Fitting a nanobody to a mixed aromatic and charged surface

A surface that mixes greasy side chains with charged ones poses a chemical problem: a binder must cover the nonpolar parts while leaving no polar group stranded without water or a partner. The target here, a putative restriction endonuclease domain-containing protein from Chondromyces apiculatus DSM 436, offered such a surface across helices, strands and a loop.

Target sequence: MGDPAKKRATYADLEAVPEHLVAELSAGVGHTFPRPASPQCRAAGRLCMTVGPPFDMGSGGPGGWHIYVEPELHLGEDVLVPDLAGWRRERGPQMPRAPFFTLPPDWVCEFLSRSMVAEDFYRKVSVYEAAGVTWLWYIEPTMQALDVYHLGPQKRWTLQMRIQDVTTVRAPPFDAVALDLTALWEGLADEAPGGG

Starting nanobody (VHH): QVQLQESGGGLVQAGGSLRLSCAASAANLSDSFNGWYRQAPGKERAAAAAATRFGSTYAADSVKGRFTISRDNAKNTVYLQMNSLKPEDTAVYYCAALLLTNDIREYWGQGTQVTVSS

Structure prediction before any mutation:
């Protein structure tokens, strides 16, 4: 039995977590989550297929990005796994050989899942803010909602765009192309196990 | 300044019910994640229930099926309906709001004591 002040979690503690769970570390505390249910997993995949071609591959858009699914980020002492993240190529054109990134992404995307509570969301966005991540997308797929935040000059999140029930959008940082979000919203139902 | 004020705590017998309220001033809760957290004696503060700004709700496994968070945007108030209370639910209950506006910030109430007697 350890004193919490003496038992700050480390990356080694995360490595001991069973591989079927997602493990994160922030403020010296480890957090584990189940992998997303099929509808959320499908929504994340469809978003990747929407943003990736024009912005990672340059097909139908300007390119200039590297887009990753569930990259493990080491931001100072914190370890987070966003649903998607992106780097502009000029900042990190080369895939790292380690299984994680230490360079903060330019864009992160977080899907709300049934395992994420408000404290978990605030914890994650606070880490991204401190690390200097430039763009944050927060998506609640069952409500067809997307919030876009930009990290302002004073390192505070500024709401740039809030949409709901919209199929086509020019959403920063990917506003060079009108993104068709129809597939992202199709057939999704939030699984609410006894919560409401 | 943003303030959250909890009410509705008190002493209740096991098996009973309480409804906690959290009224907000100087902020609109319709633009927030809302949560109820609790801290039992000698334990760390832990989430009990939460709601997104769109109304999706979550509850910790230990209270699932017994506690329900809800929000009344017209009254700018968040509620925690606590049913089938057990002695282990005894704790100080805190309301929290994460405002999702042009400056994402978290605010906390002072807490309200809930005591469940056997």
């Amino acid at each position: 039995m350890g004193d919490p002040a003496k038992k700050r979690a480390t990356y080694a503690d995360l490595e001991a977590v069973p591989e079927h769970l997602v493990a994160e570390l922030s403020a010296g505390v480890g957090h584990t989550f189940p992998r997303p249910a099929s509808p959320q997993c499908r929504a994340a995949g469809r978003l990747c297929m929407t943003v990736g071609p024009p912005f990672d591959m340059g097909s139908g858009g300007p390119g200039g990005w590297h887009i990753y699914v569930e990259p493990e980020l080491h931001l100072g002492e914190d370890v987070l796994v966003p649903d998607l993240a992106g780097w502009r190529r000029e900042r990190g054109p080369q895939m790292p050989r380690a299984p994680f990134f230490t360079l903060p992404p330019d864009w992160v995307c977080e899907f709300l899942s049934r395992s994420m509570v408000a404290e978990d969301f605030y914890r994650k966005v606070s880490v991204y803010e401190a690390a200097g991540v430039t763009w944050l997308w927060y998506i609640e797929p069952t409500m067809q909602a997307l919030d876009v935040y930009h990290l302002g000059p004073q390192k505070r999140w500024t709401l740039q765009m809030r949409i709901q029930d919209v199929t086509t959008v020019r959403a920063p940082p990917f506003d060079a192309v009108a993104l068709d979000l129809t597939a992202l919203w199709e057939g999704l139902a939030d699984e609410a196990p006894g919560g409401g | 300044q943003v303030q959250l004020q909890e009410s509705g705590g008190g002493l209740v017998q096991a098996g009973g019910s309480l409804r906690l309220s959290c009224a907000a001033s100087a902020a609109n809760l319709s633009d927030s994640f809302n949560g109820w957290y609790r801290q039992a004696p000698g334990k760390e503060r832990a989430a009990a229930a939460a709601a997104t700004r769109f109304g999706s709700t979550y509850a910790a496994d230990s209270v699932k099926g017994r506690f329900t968070i809800s929000r009344d945007n017209a009254k700018n108030t968040v509620y925690l309906q606590m049913n089938s209370l057990k002695p282990e639910d005894t704790a100080v209950y805190y309301c929290a709001a994460l405002l999702l506006t042009n400056d994402i910030r978290e605010y906390w109430g002072q807490g309200t004591q809930v005591t469940v007697s056997s």

Residues are numbered sequentially along each chain, without an antibody numbering scheme. All structures and binding changes came from computational prediction, and none was measured.

In the starting model, the nanobody's CDR1 reached target F121, Y138 and R162, its CDR2 lay near target E140 and M143, and its CDR3 ran between target Y122 and the strand bearing W157 and L159. Each trial altered the parent, meaning the best design up to that point, and was compared with it. Substitutions are always in the nanobody.

1. L98V, in CDR3, was predicted to stabilize the complex. Leucine had rested against target F121 and Y122, and the shorter valine reached only Y122. Elsewhere, nanobody N102 gained contact with target T158, while nanobody Y58 lost its hydrogen bond to the target S113 backbone and its contact with R114. These changes did not readily explain the gain, though a smaller residue may have let the loop settle differently. V98 was carried forward.

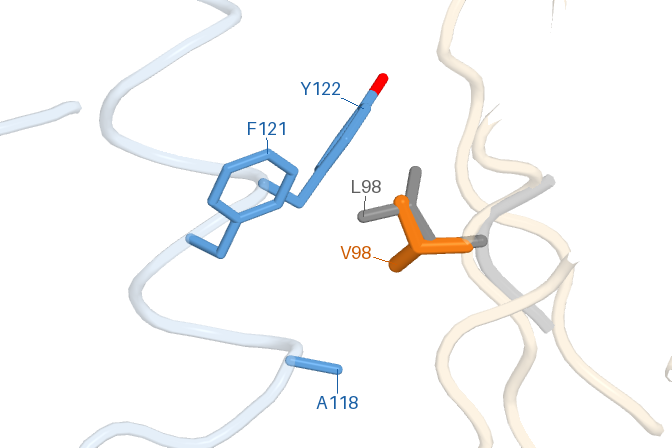
L98V near target A118, F121 and Y122, with the old side chain in gray, the new one in orange and target residues in blue. Throughout, dashed lines are the polar contacts of just the one model drawn; the text follows the consensus of the predictions, so the two can differ.

2. Y58F, in CDR2, left predicted stability essentially unchanged. Tyrosine had only grazed target V117, whereas phenylalanine leaned against target M116. Since the two differ by a single hydroxyl, that group apparently contributed little in this parent. Y58 stayed.

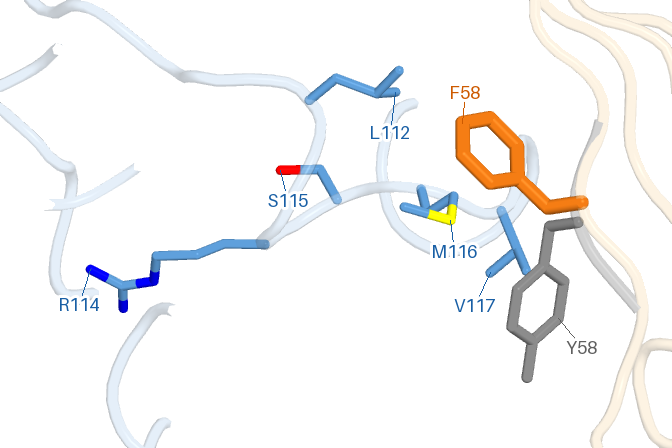
Y58F beside target R114, S115, M116 and V117.

3. F54A/D103E made no appreciable difference to the modelled complex. In CDR2, F54 had covered target E140, M143, A145 and Q164, of which alanine retained only M143. In CDR3, glutamate still touched target R156 but lacked the aspartate's salt bridge to it and the backbone hydrogen bond with target W157. It also escaped the like charge of target E129, and nanobody F33 and I104 gained contacts with target Y138 and F121, respectively. Losses and gains may have cancelled, and neither substitution was kept.

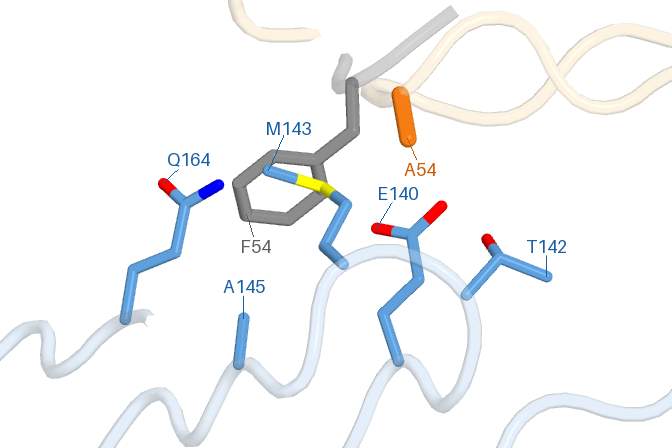
F54A with target E140, M143, A145 and Q164.

4. I104H/E106P, both in CDR3, was predicted to destabilize the complex severely. I104 had nestled among target Y122, Y149 and W157, with E106 against Y122. The variant could not be placed reliably on the target, so its contacts were unknown. Histidine brings polar nitrogens to an aromatic pocket, and proline restricts the backbone and removes its amide hydrogen; either could have been responsible. The parent was retained.

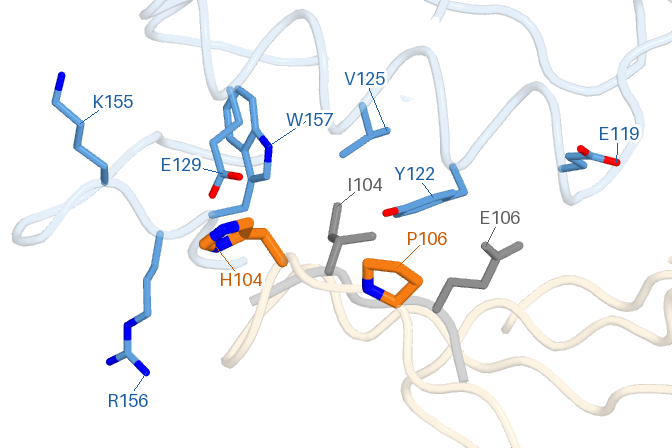
I104H/E106P with target E119, Y122, V125 and W157.

5. F33N, in CDR1, was predicted to stabilize the complex. The phenyl ring had contacted target L112, V117, A118 and F121. Asparagine kept only A118 from that set, but formed a hydrogen bond with target Y138. A tyrosine hydroxyl at the edge of a nonpolar patch needs a partner when covered, which a small amide can supply and a phenyl ring cannot. That pairing plausibly outweighed the lost packing, and N33 joined the parent.

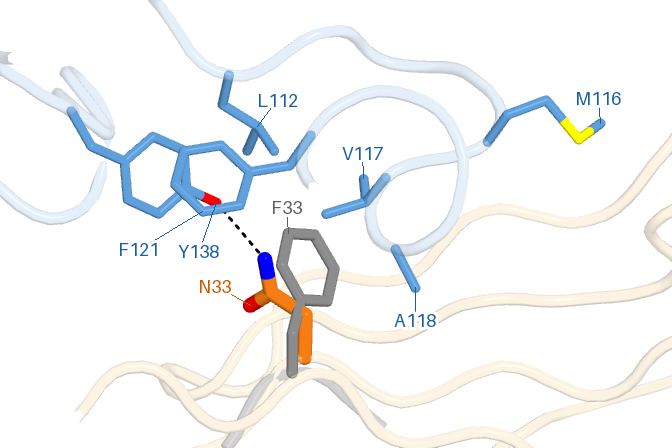
F33N among target L112, V117, A118, F121 and Y138.

6. With N102Y in CDR3, the prediction was a destabilized complex. Asparagine had touched target T158 and hydrogen-bonded to the backbone of target L159. Tyrosine held L159 through a bond between the two backbones and lost T158, while nanobody Y58 parted from target S115. The ring found no packing partner, which suggested that its bulk was of little use beside this strand. N102 remained.

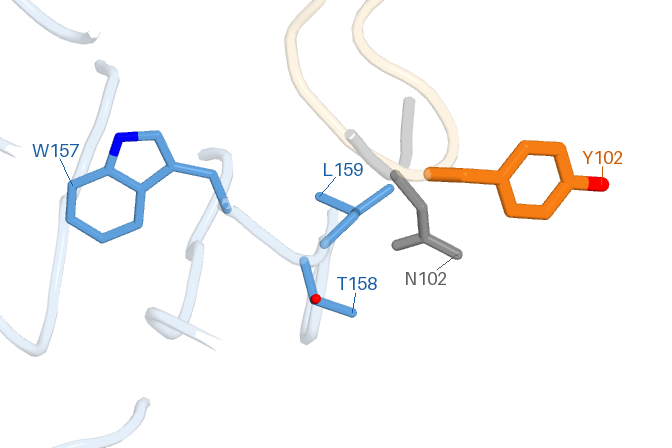
N102Y alongside target W157, T158 and L159.

7. S56I/E106L was predicted to stabilize the complex. In CDR2, serine's hydrogen bond to target E140 gave way to isoleucine packing against E140 and M143. In CDR3, leucine kept the contact with target Y122 and added target E119, a residue likely to be an unwelcome neighbor for glutamate. Nanobody N33 also gained a hydrogen bond to the target V117 backbone, and the backbone of nanobody A59 bonded to target R114. Both substitutions added nonpolar surface, but this trial could not divide the credit. Both were carried forward.

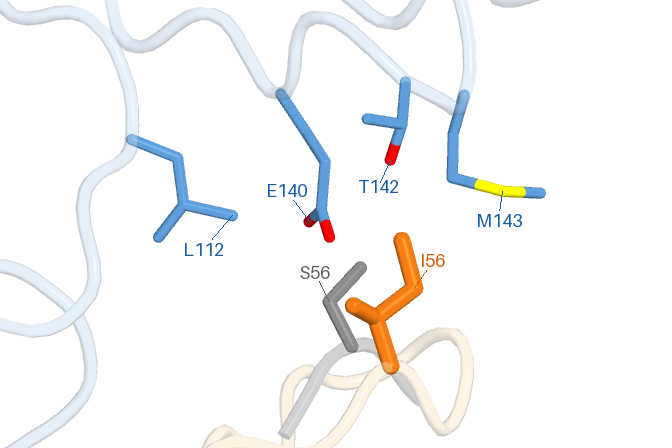
S56I near target L112, E140, T142 and M143.

8. Y58E/I104L destabilized the predicted complex. Glutamate at 58 formed a salt bridge with target R114 and hydrogen bonds with target S115 and the M116 backbone, but gave up tyrosine's contact with target V117. Nanobody N33 and A50 lost V117 too. Leucine at 104 remained against target V125, Y149 and W157 but no longer reached F121. Exposed polar bonds compete with water and may not have repaid the lost nonpolar contacts. Either substitution could have been at fault, and both were dropped.

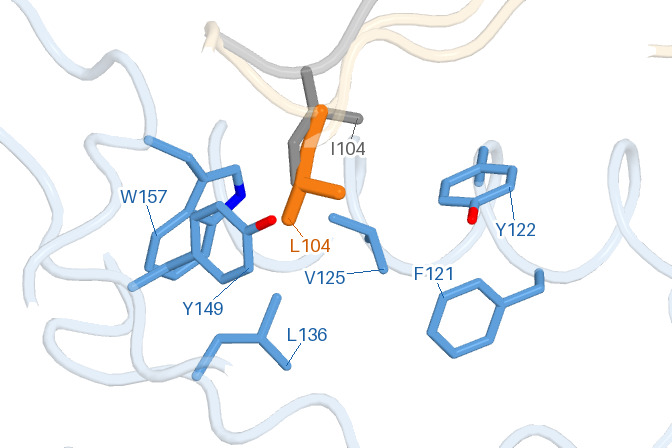
I104L with target F121, V125, Y149 and W157.

9. For N28I/T101G, the prediction was a stabilized complex. Position 28, in CDR1, had no persistent target contact with either side chain, and position 101, in CDR3, only brushed the target near Y149 and L159. Nanobody V98 regained target Y122 and N102 formed a backbone-to-backbone bond with target L159, although nanobody R45 lost a salt bridge to target E119. Glycine may have eased the CDR3 conformation, but direct contacts did not explain the gain or identify its source. Both substitutions entered the parent.

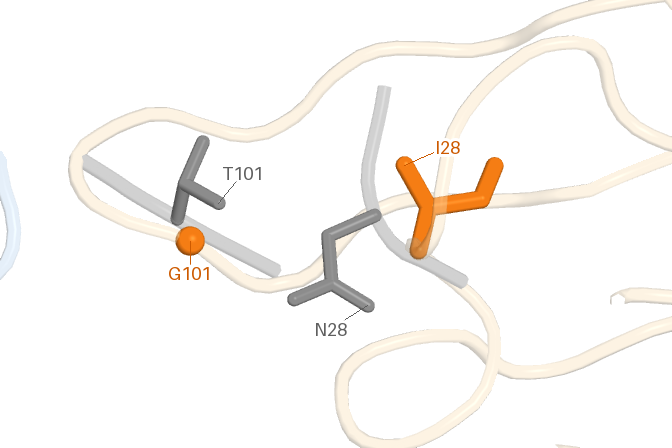
T101G and N28I, with no target residue close enough to be drawn.

10. T52W, in CDR2, was predicted to destabilize the complex. Threonine had touched target L112, and tryptophan extended to target R114 and V117 as well. However, nanobody N33 lost its hydrogen bond to the target V117 backbone and its packing with V117 and A118. The large indole seemed to win its contacts at a neighbor's expense, and T52 was kept.

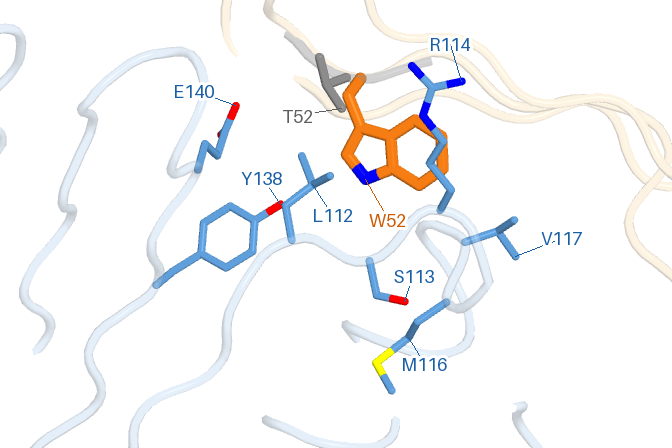
T52W beside target L112, R114, V117 and E140.

11. N33D/F54D was predicted to destabilize the complex sharply. Aspartate at 33 still hydrogen-bonded to target Y138 but lost the bond to the target V117 backbone, consistent with a carboxylate lacking asparagine's hydrogen bond donor. Aspartate at 54 kept only target M143 from the ring's broad footprint. Both new negative charges lay close to target E140. Because losing the ring had been tolerated in trial 3, repulsion was a likely contributor, though neither position could be singled out. The parent stood.

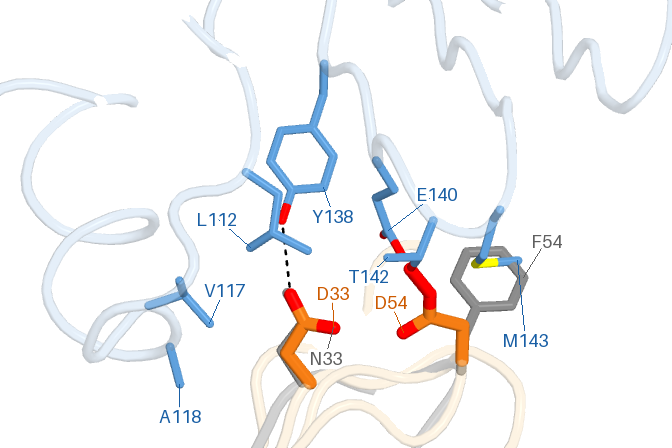
F54D and N33D around target V117, Y138, E140 and M143.

12. G101I/L106Y, both in CDR3, greatly destabilized the modelled complex. Isoleucine only skimmed target L159 and R162, and tyrosine met the same target residues as leucine had, E119 and Y122. Meanwhile, nanobody N33 lost its hold on target V117, and nanobody R53 lost a salt bridge with target E140. Added bulk at either position may have shifted the binder without finding new partners. Neither substitution was adopted.

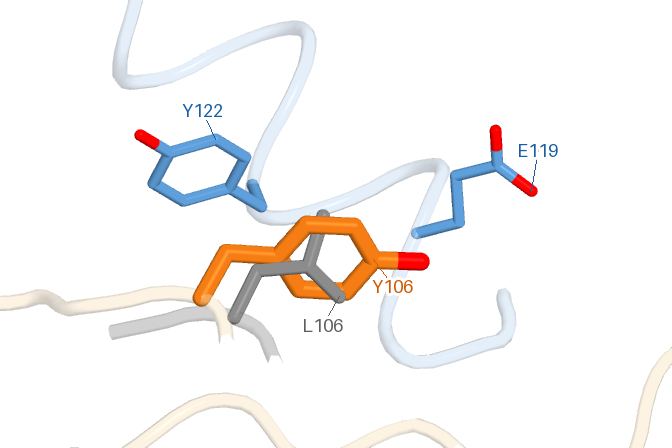
L106Y against target E119 and Y122.

13. V98L, which restored the original CDR3 residue, had no clear effect on predicted stability. Leucine added target F121 to valine's contacts with A118 and Y122, but nanobody I104 lost F121 and N33 lost A118, so contacts seemed mainly to change hands. The advantage of valine in trial 1 apparently depended on surrounding residues that had since changed. V98 stayed in the parent.

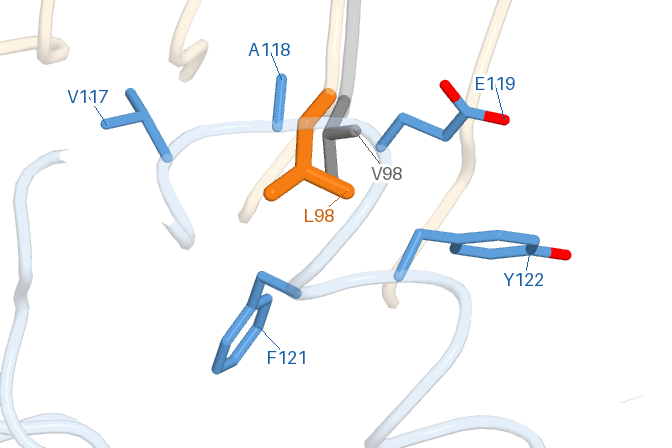
V98L near target A118, F121 and Y122.

14. Y58D/V98L was predicted to destabilize the complex. Leucine made the same contacts as in trial 13, where it was neutral alone, so Y58D was the probable cause. Tyrosine had lain against target R114 and V117, whereas the short aspartate scarcely reached R114 and S115. Nanobody A50 lost target V117, and N33 lost its bond to that residue's backbone. Together with trials 2 and 8, this suggested that the target loop preferred a ring to an acid at 58. The parent was unchanged.

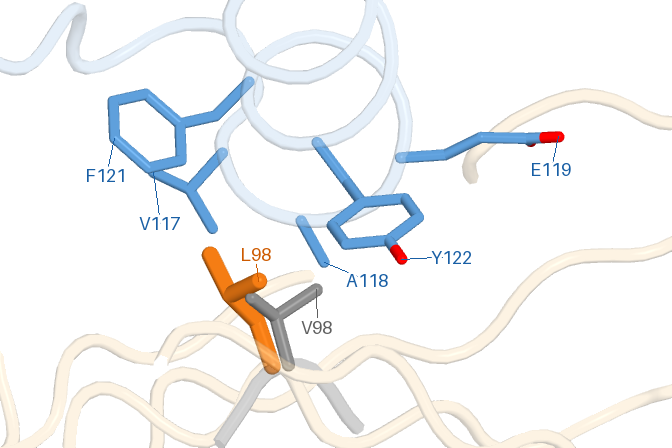
V98L with target V117, A118, F121 and Y122.

15. N102M/L106W, both in CDR3, brought a large predicted destabilization. Methionine preserved the backbone bond with target L159, and tryptophan still contacted target E119 and Y122, so the local contacts offered little explanation. Farther away, nanobody N33 and A50 both lost target V117. As in trial 12, a large aromatic at 106 accompanied a steep decline, but the second substitution again prevented a firm assignment. Both were discarded.

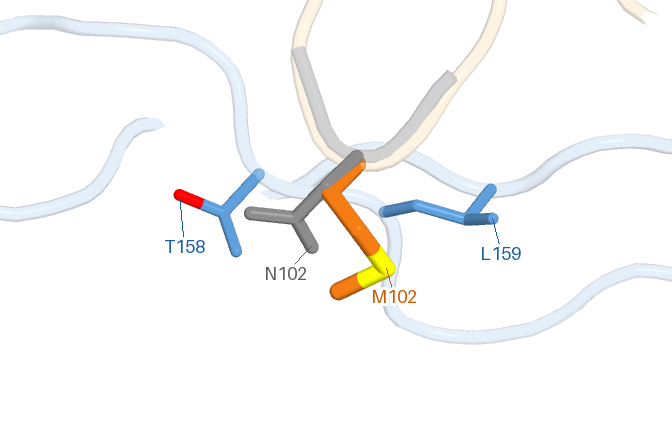
N102M next to target T158 and L159.

16. L106E, a return to the starting residue, was predicted to destabilize the complex. Glutamate kept target Y122, lost the packing against target E119 and placed its negative charge near target D120. Nanobody N33 also lost target V117, and I104 lost target F121. This single substitution supported a contribution from leucine in trial 7, probably because it covered Y122 without bringing an acid to an already acidic helix. L106 was retained.

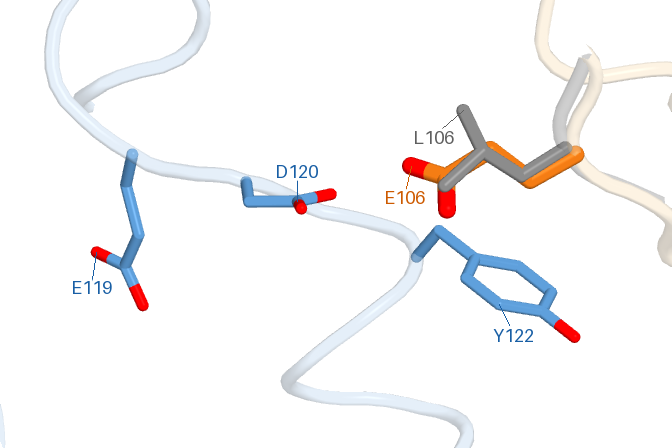
L106E beside target E119, D120 and Y122.

17. I56F, in CDR2, neither stabilized nor destabilized the predicted complex appreciably. Both side chains rested on target M143, and the ring gained no further partner. Either hydrophobic shape appeared adequate here, and I56 remained.

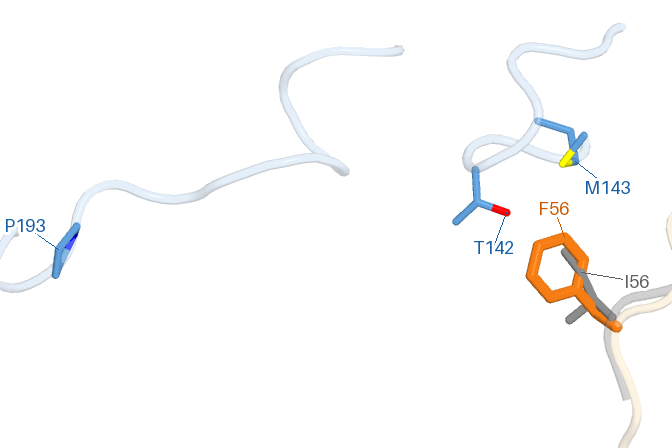
I56F near target T142, M143 and P193.

The best design overall was the parent established in trial 9, carrying N28I/F33N/S56I/L98V/T101G/E106L. It was predicted to form a far more stable complex than the starting nanobody, and its interface was modelled with confidence.

Final nanobody: QVQLQESGGGLVQAGGSLRLSCAASAAILSDSNNGWYRQAPGKERAAAAAATRFGITYAADSVKGRFTISRDNAKNTVYLQMNSLKPEDTAVYYCAAVLLGNDIRLYWGQGTQVTVSS

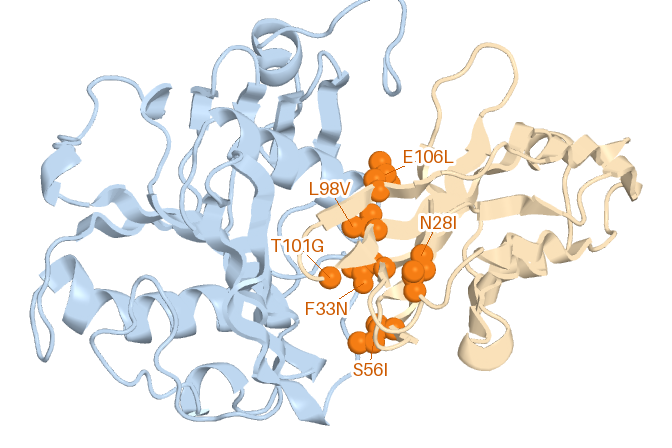
The whole final complex, with the target in pale blue, the nanobody in pale orange and side chains that differ from the start as orange spheres.

Against this target, the predictions favored medium-sized aliphatic side chains in CDR3. Nanobody I104 sat among target F121, Y122, V125, Y149 and W157, supported by L100 against F121 and Y138, valine or leucine at 98, and L106 over E119 and Y122. They also favored a small neutral amide at 33, bonded to target Y138 and the V117 backbone. Once that backbone bond had appeared, every variant that lost it was predicted to be less stable, although it may have marked a good fit rather than caused one.

In CDR2, the favored pattern was a compact residue at 52, a hydrophobe at 56 against target M143, and an aromatic ring at 58. Salt bridges framed the final interface, joining nanobody D31 to target R162, R53 to E140 and D147, and D61 to R114, though none of these nanobody residues was varied. The predictions argued against acids at 58 and 106, tryptophan at 52 and tyrosine at 102. On the weaker evidence of paired substitutions, they also disfavored acids near target E140, added bulk at 101 or 106, and histidine at 104 combined with proline at 106.